A nanobody against a DUF2170 family protein

The surface covered by the binder lay where a helix, a few strands and several loops come together on the target, a DUF2170 family protein from Pseudomonadota. It presented a mixture of hydrophobic, polar and charged side chains. The binder was a 126-residue nanobody, numbered here sequentially rather than by an antibody scheme.

Target sequence: MENEAMSQQWTTKALYDAINATEEFPHREHLTLTLEHGTDPSISLELASYGDLHVHLAASGEQVFVSTVLCHADQVDDRAGFNDACLRLNPHNPLSNIGITTVGDEDVYTIFGELSSRSPLSNIIEEILVLAHNTIRAAHELKSFIH

Starting nanobody: QVQLVESGGGLVQAGGSLRLSCAASGNIDIIIARGWYRQTPGSQRELVATINELELPSAGNTNYVDSVKGRFTISGDNAKNTVYLQMSSLKPEDTAVYYCNLIEFSELPPKNYDYWGQGTQVTVSS

The predicted pose of the binder on its target:
């Protein structure tokens, strides 16, 4: 039972500090971590061991969000076929899945995951790494759709 | 299971050119990245150039250490599982053992594997 110091909700700043200090992140020497300050702070991770993949992490109230961009909608000619393929792939993705979100006036396909903001750091690290793996697999499996 | 074999090293005069090749063999699942590193005695291995095989907006493309930009070019031939380093305008400071690197993603279990060649010597005489 670990109902102690870490039962509180993560903030983005606290999460940044914890990830920056931990030795539990594999290939830590290949991780670049940047805290984006402001009213809605976020963390940008660059995972050099995953082809310099950029992953975004933020805590907001009850949840921690992890995401990365798979592709932009204008890179896909056959949106209906691509959407079907994404939906069929999703049941095989652990912990994070493909969705569409809007950035500015443009749709982007993202891989995203959500955890309780009371999750232990080890679970958040696992979420980040599994999301990276899902992104690599999705890029490989869906490459024929993406230009 | 993946083996990398470098070739193309040797002795060259300053200002000259060399082309290094690195052929990969074995069962390769998903290639994340390939690259060239170099090392001189008493120093740590230094990145020279990498090429990202993932074509994602969230991932990088090619990277070069500043000291070789404009002089070295990394390229790949996926049909031959080979990565090249074209080196031109070589300087004595480029003298080192050059190592090929390949990063593979394997699905089961999901994990990245780093593979390294045995290295090829490049010597640039003044």
């Amino acid at each position: 039972m670990e109902n102690e110091a870490m039962s509180q909700q993560w903030t983005t700043k606290a999460l940044y500090d914890a990830i920056n200090a931990t030795e539990e992140f594999p290939h830590r020497e290949h991780l670049t971590l940047t805290l984006e300050h402001g009213t809605d702070p976020s963390i940008s991770l660059e995972l050099a061991s995953y082809g310099d993949l950029h992953v975004h992490l933020a805590a907001s109230g009850e949840q921690v969000f992890v995401s990365t961009v798979l592709c932009h909608a204008d890179q896909v000619d056959d949106r209906a076929g691509f959407n079907d393929a994404c939906l069929r792939l999703n049941p095989h993705n652990p912990l994070s899945n493909i969705g569409i979100t809007t950035v500015g006036d443009e749709d982007v396909y993202t891989i995203f995951g959500e955890l309780s903001s009371r999750s232990p750091l080890s679970n958040i690290i696992e979420e980040i790494l599994v999301l990276a793996h899902n992104t690599i697999r999705a890029a490989h499996e869906l490459k024929s759709f993406i230009h | 299971q993946v083996q990398l074999v470098e070739s193309g090293g040797g002795l060259v005069q300053a200002g000259g050119s060399l082309r290094l090749s690195c052929a990969a063999s074995g069962n390769i699942d998903i290639i994340i990245a390939r690259g060239w590193y170099r090392q001189t005695p008493g120093s740590q291995r230094e990145l020279v150039a990498t090429i990202n095989e993932l074509e994602l907006p969230s991932a990088g493309n090619t990277n070069y250490v500043d000291s070789v930009k404009g002089r070295f070019t990394i390229s790949g031939d996926n049909a031959k599982n080979t990565v090249y380093l074209q080196m031109s305008s070589l300087k004595p400071e480029d003298t080192a053992v050059y190592y090929c690197n390949l990063i593979e993603f394997s699905e089961l279990p999901p994990k990245n594997y780093d593979y390294w060649g045995q290295g090829t010597q490049v010597t640039v005489s003044s």

All the structures and outcomes below are model predictions, and none has been checked by experiment. Each step edited the working design, meaning the best one so far, and was compared with it. The starting nanobody could not be placed on the target with confidence.

Step 1. N52Y and L56I were made in the binder's CDR2, where neither original residue had a reliable contact. Relative to the starting design, the pair was predicted to make the interaction weaker. The placement remained uncertain, so there was no structural explanation, and the variant was set aside.

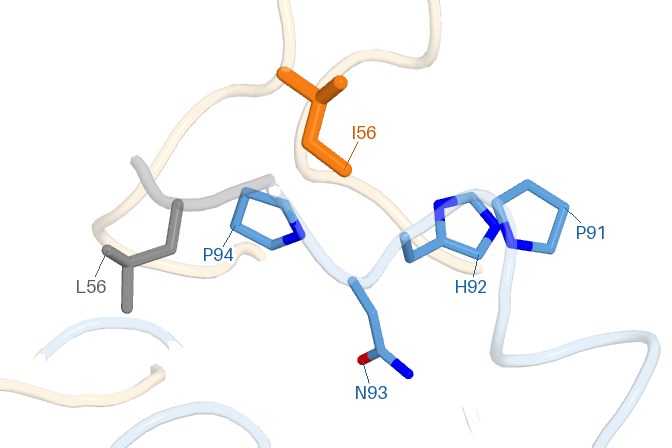
L56I near target P91, H92, N93 and P94, with the old binder overlaid on the new pose; in the close-ups the old side chain is gray, the new one orange and the target's residues blue. Dashes in these pictures mark polar contacts in a single prediction; only those that persist from model to model count as bonds in the text.

Step 2. P57A replaced a CDR2 proline whose partners were likewise unknown. With this edit, the modelled binder appeared to bind about as tightly as before. A57 made no consistent contact with the target, and the starting sequence remained the working design.

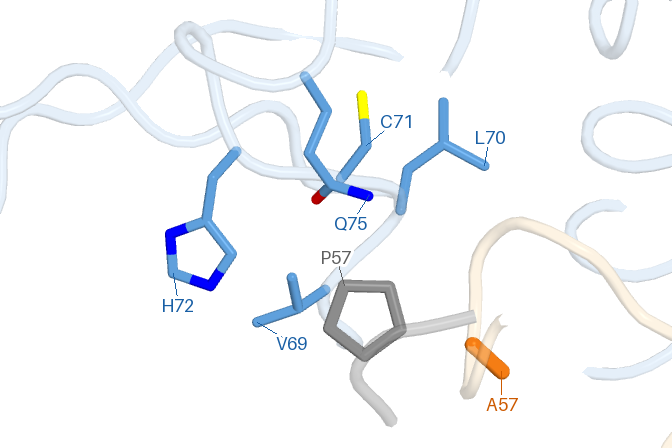
P57A beside target V69, L70, C71, H72 and Q75.

Step 3. N52Y and L54M in CDR2 were combined with I103A and P110Q in CDR3, again with no dependable contacts to go on. The predicted affinity fell. The variant had no convincing pose either, so the loss could not be traced to any residue, and it was dropped.

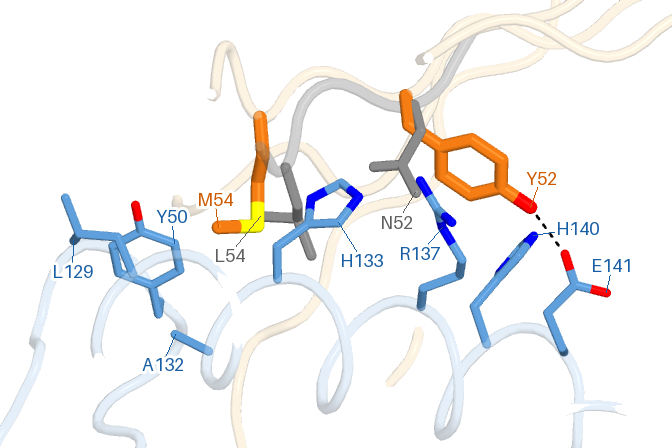
N52Y and L54M near target Y50, H133, R137 and H140, with the old binder overlaid on the new pose.

Step 4. L56I was made alone, changing a CDR2 leucine that had no established partner. It was predicted to strengthen the interaction and was kept. The binder now had a definite pose, with I56 against target L70 and A139, between a strand and the helix. Isoleucine branches closer to the backbone than leucine, which may have steadied the loop over this hydrophobic patch. The contrast with step 1 suggested that N52Y had been the liability there.

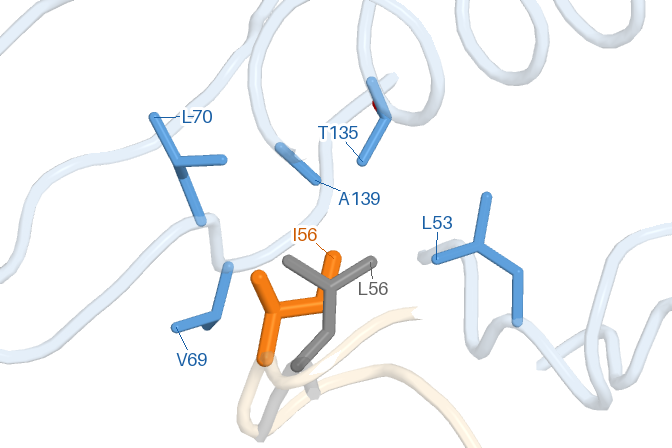
L56I among target L53, V69, L70, T135 and A139.

Step 5. L54F, I56T and S58D in CDR2 came with F105V in CDR3. Binder L54 had rested on target I136, I56 on L70 and A139, and F105 on H133 and I136. Binder S58 had hydrogen-bonded to target T68 and the backbones of H54 and V69, also packing on V69. The variant appeared to bind far less tightly in the model and was discarded. It no longer had a reliable pose. Reshaping the hydrophobic contacts while putting a charge against the strands was probably too much, although no single edit could be blamed.

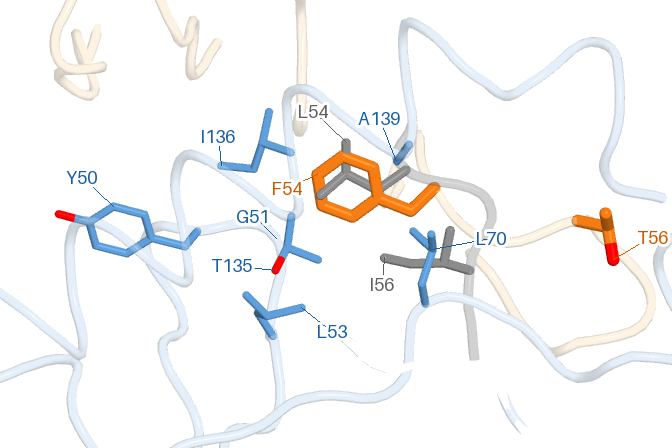
L54F and I56T near target Y50, L70, I136 and A139, with the variant overlaid on the earlier pose.

Step 6. A59G removed a CDR2 methyl group from a residue that only grazed target G51, D52 and L53. The computed affinity fell sharply, and the edit was rejected. The model could no longer settle on a placement. Such slight contacts hardly explained this; more likely, glycine loosened the backbone next to the hydrogen bonds of binder S58.

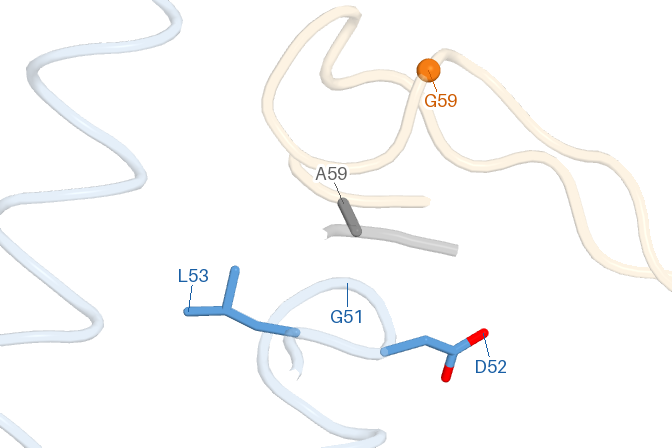
A59G near target G51, D52 and L53, with the variant overlaid on the earlier pose.

Step 7. N112G removed a CDR3 side chain at a position that packed on target Y50 and hydrogen-bonded to the backbone of S49. Relative to the working design, it made the predicted interaction weaker and was not kept. The pose became uncertain, perhaps because glycine offered nothing to lay against the tyrosine ring and made the loop more mobile.

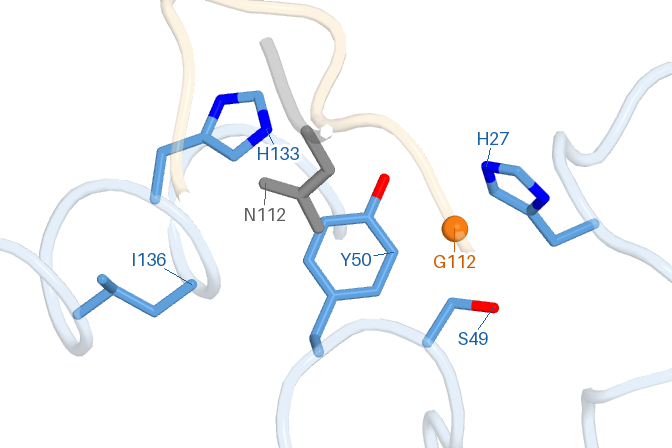
N112G near target H27, S49 and Y50, with the variant overlaid on the earlier pose.

Step 8. I103L changed a CDR3 residue that just brushed target S49. With it, the binder was predicted to bind more tightly, and the edit joined the working design. L103 sat more fully against S49. Leucine carries its branch farther from the backbone, which plausibly let it reach this target loop more easily.

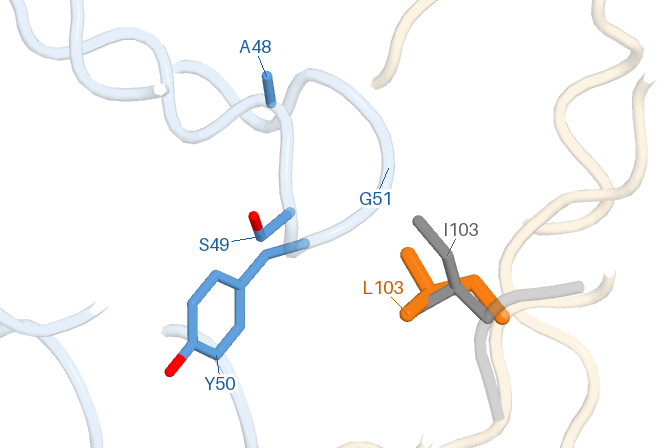
I103L beside target A48, S49, Y50 and G51.

Step 9. L54V shortened the CDR2 leucine that by now lay on target I136 and A139. The predicted affinity dropped steeply, so leucine stayed. Valine scarcely reached either residue, and binder I56 lost its contact with target A139. New packing of binder F105 on target R137 and binder P110 on target H133 did not compensate. Position 54 apparently needed enough length to meet the helix.

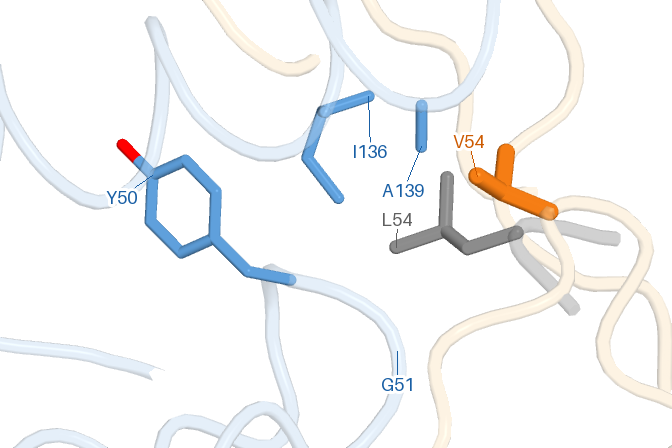
L54V beside target Y50, G51, I136 and A139.

Step 10. E55P and P57A were made together in CDR2. Binder E55 had formed a salt bridge with target K143, and P57 had lain against target V69, C71 and H72. The pair strengthened the predicted interaction and was carried forward. P55 packed on target K143 and I146, while A57 kept V69 and C71 and made a backbone hydrogen bond with L70. Unlike proline, alanine has an amide hydrogen to offer a strand, which may have helped, though P57A had been neutral on the starting sequence. The loop also resettled: binder L54 gained target H140, S58 packed on target H54, I56 traded target L70 for T135, and G60 lost its backbone bond to target G51.

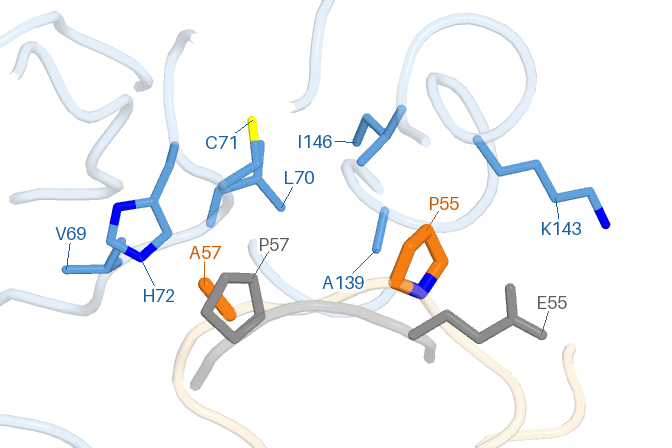
E55P and P57A beside target V69, L70, C71, K143 and I146.

Step 11. P55E, I56L and L103I restored starting residues, and N112V accompanied them. Binder P55 had touched target K143 and I146, I56 had touched T135 and A139, and L103 had lightly met A48, S49 and G51. Binder N112 had hydrogen-bonded to target S49 and Y50 and packed on the latter. The modelled binder appeared to bind much less tightly, and the variant was dropped. E55 and I103 made only glancing contact, though L56 still packed on target L70, T135 and A139, and V112 on Y50. Binder A57 lost target V69 and its bond to L70, and binder L54 lost H140. Undoing earlier gains was the likeliest cause, leaving the effect of N112V unknown.

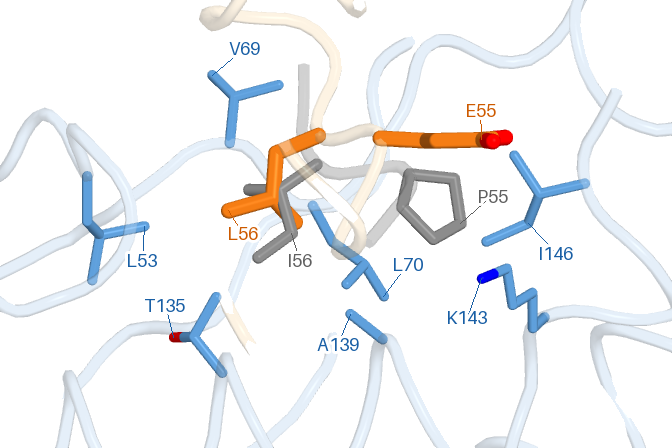
P55E and I56L beside target L70, T135, A139, K143 and I146.

Step 12. I32V in CDR1 was paired with E107L in CDR3. Binder I32 had spanned target Y50 and I136, and E107 had packed and formed a salt bridge with target R137. The expected affinity fell a long way, and neither edit was kept. V32 reached only Y50, and L107 had no stable partner. Binder A57 and S58 also lost packing on target V69 and H54, respectively. Either the shorter side chain or the change from acid to hydrophobe could have been responsible.

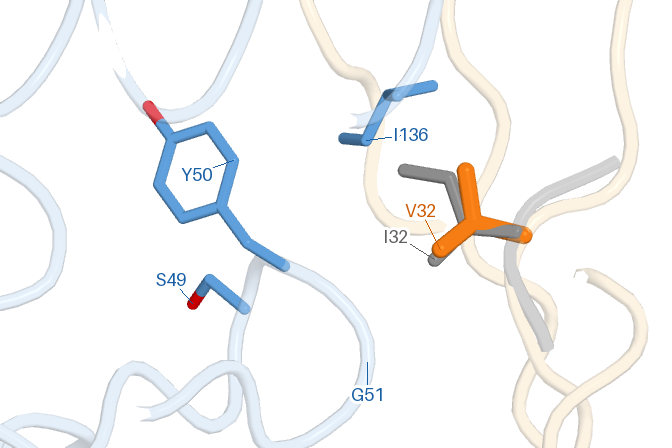
I32V beside target S49, Y50, G51 and I136.

Step 13. K111E and N112V changed neighbours in CDR3. K111 had no lasting contact, whereas N112 held its hydrogen bonds to target S49 and Y50 and its packing on Y50. The pair was predicted to make the interaction stronger and entered the working design. E111 hydrogen-bonded to target H27, and V112 packed on H27 and Y50. The asparagine's hydrogen bonds were thus dispensable in this combination, and step 7 suggested that the position mainly needed a side chain against the ring. The credit could not be divided between the edits.

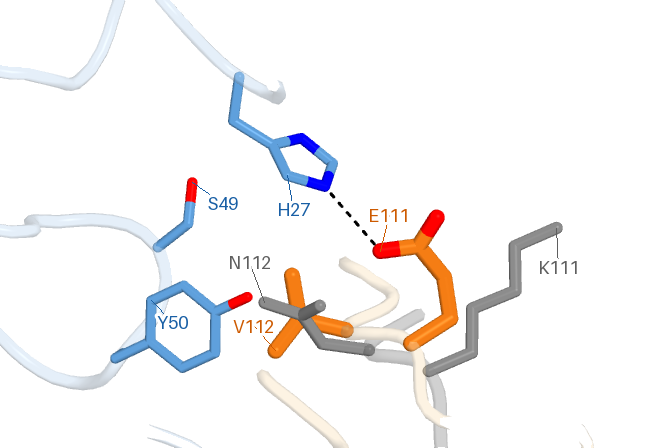
K111E and N112V beside target H27, S49 and Y50.

Step 14. E104D and P110N were made in CDR3, where E104 had no regular partner and P110 rested on target H133. The binder appeared to bind less tightly in the model, and the pair was set aside. D104 remained out of contact, and N110 only skimmed target H27 and L129. Binder L103 and V112 gained packing on target S49, but the E107 salt bridge to target R137 and the E111 bond to target H27 disappeared, suggesting that the loop had shifted.

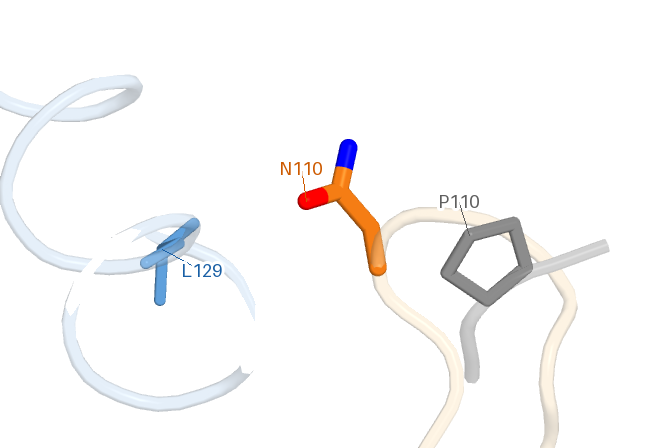
P110N near target L129, with the old binder overlaid on the new pose.

Step 15. P109E and P110N replaced consecutive CDR3 prolines, of which only P110 consistently touched the target, at H133. The predicted affinity stayed about where it was, and the working design was unchanged. E109 found no partner, while N110 hydrogen-bonded to target H133, perhaps an even trade for the packing. Asparagine was tolerable here, which cast suspicion on E104D in step 14.

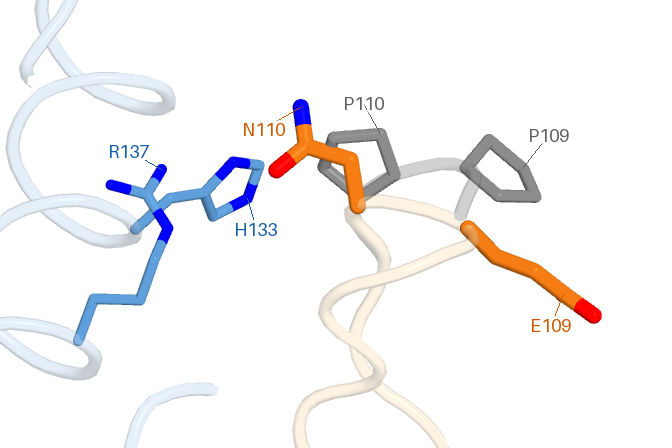
P109E and P110N near target H133 and R137.

Step 16. A33Q and R34M in CDR1, E53F in CDR2 and P110N in CDR3 came together. Of the old residues, only P110 had a steady contact, with target H133. The set made the predicted interaction stronger, and all of it was carried forward. Binder Q33 packed on target G51 and hydrogen-bonded to target D52, and binder S58 gained a bond to the backbone of target H54. M34 and F53 made no persistent contact, and N110 merely brushed target H133 and R137. Glutamine's reach and polar tip offered the most visible explanation, but it was never tried alone.

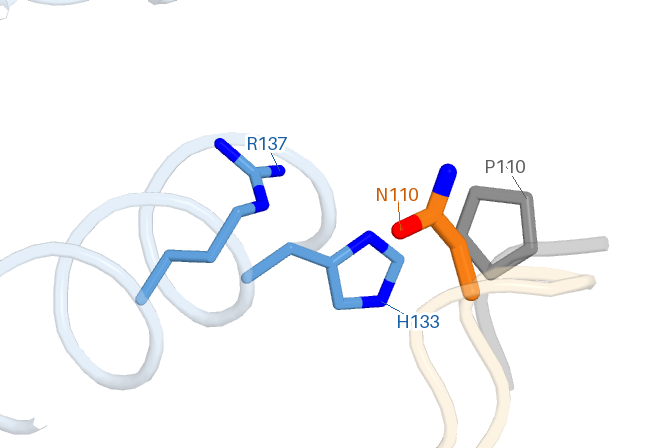
P110N near target H133 and R137.

Step 17. E107S removed the CDR3 glutamate that packed and paired with target R137. The binder was predicted to bind about as tightly, and the edit was not adopted. S107 had no steady contact, but binder F105 now lay on R137 and binder I30 on target I136, possibly making up the difference. The salt bridge seemed expendable, so the loss in step 12 more probably came from I32V or from leucine in particular at 107.

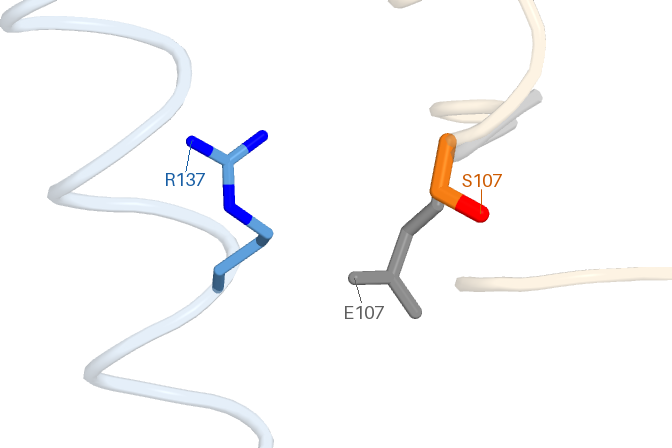
E107S near target R137.

Step 18. T50S and P55K were made in CDR2, where binder T50 grazed target D52 and P55 lay on target K143 and I146. The computed affinity was essentially unchanged, and the working design stood. Binder S50 still grazed D52, K55 packed on target I146 and H147, and binder S58 lost a bond to the backbone of target H54. Lysine's aliphatic stem apparently served about as well as the proline ring.

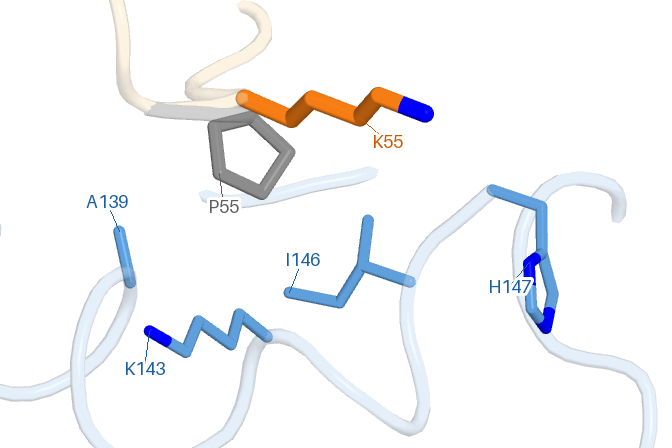
P55K beside target A139, K143, I146 and H147.

The best design was the one from step 16, carrying A33Q, R34M, E53F, E55P, L56I, P57A, I103L, P110N, K111E and N112V. It had a confidently modelled interface and was predicted to bind far better than the start.

Final nanobody: QVQLVESGGGLVQAGGSLRLSCAASGNIDIIIQMGWYRQTPGSQRELVATINFLPIASAGNTNYVDSVKGRFTISGDNAKNTVYLQMSSLKPEDTAVYYCNLLEFSELPNEVYDYWGQGTQVTVSS

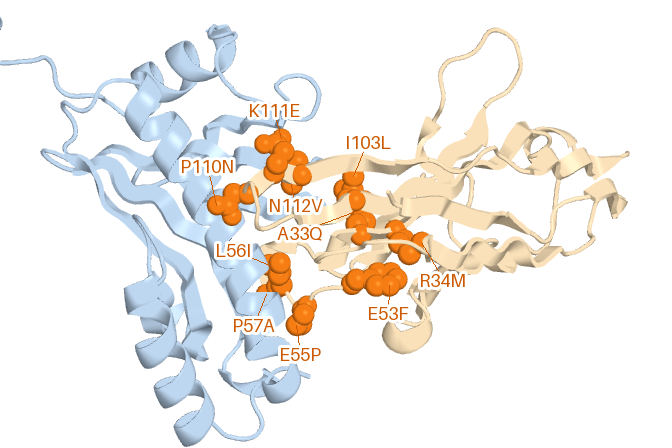
The whole final complex, with the target pale blue, the binder pale orange and the side chains that differ from the start as orange spheres.

Overall, the predictions favored hydrophobic cover of the target helix around I136 and A139, supplied by binder L54 and I56 and flanked by I32 and F105. They favored a CDR2 that hydrogen-bonded to the target strands at H54, T68, V69 and L70 through binder A57 and S58, with alanine retained at 59. At the target loops, the preferred binder had leucine at 103 against S49, valine at 112 against Y50 and H27, glutamate at 111 for H27, and glutamine at 33 for D52, although the last three arrived only in combinations. Binder positions 55, 107 and 110 were more forgiving, and neither salt bridge, to target K143 or R137, appeared essential. The changes to avoid, by these predictions, were glycine at binder 59 or 112, a shorter side chain at 54 and leucine at 56, and, less certainly, valine at 32, tyrosine at 52 and aspartate at 104.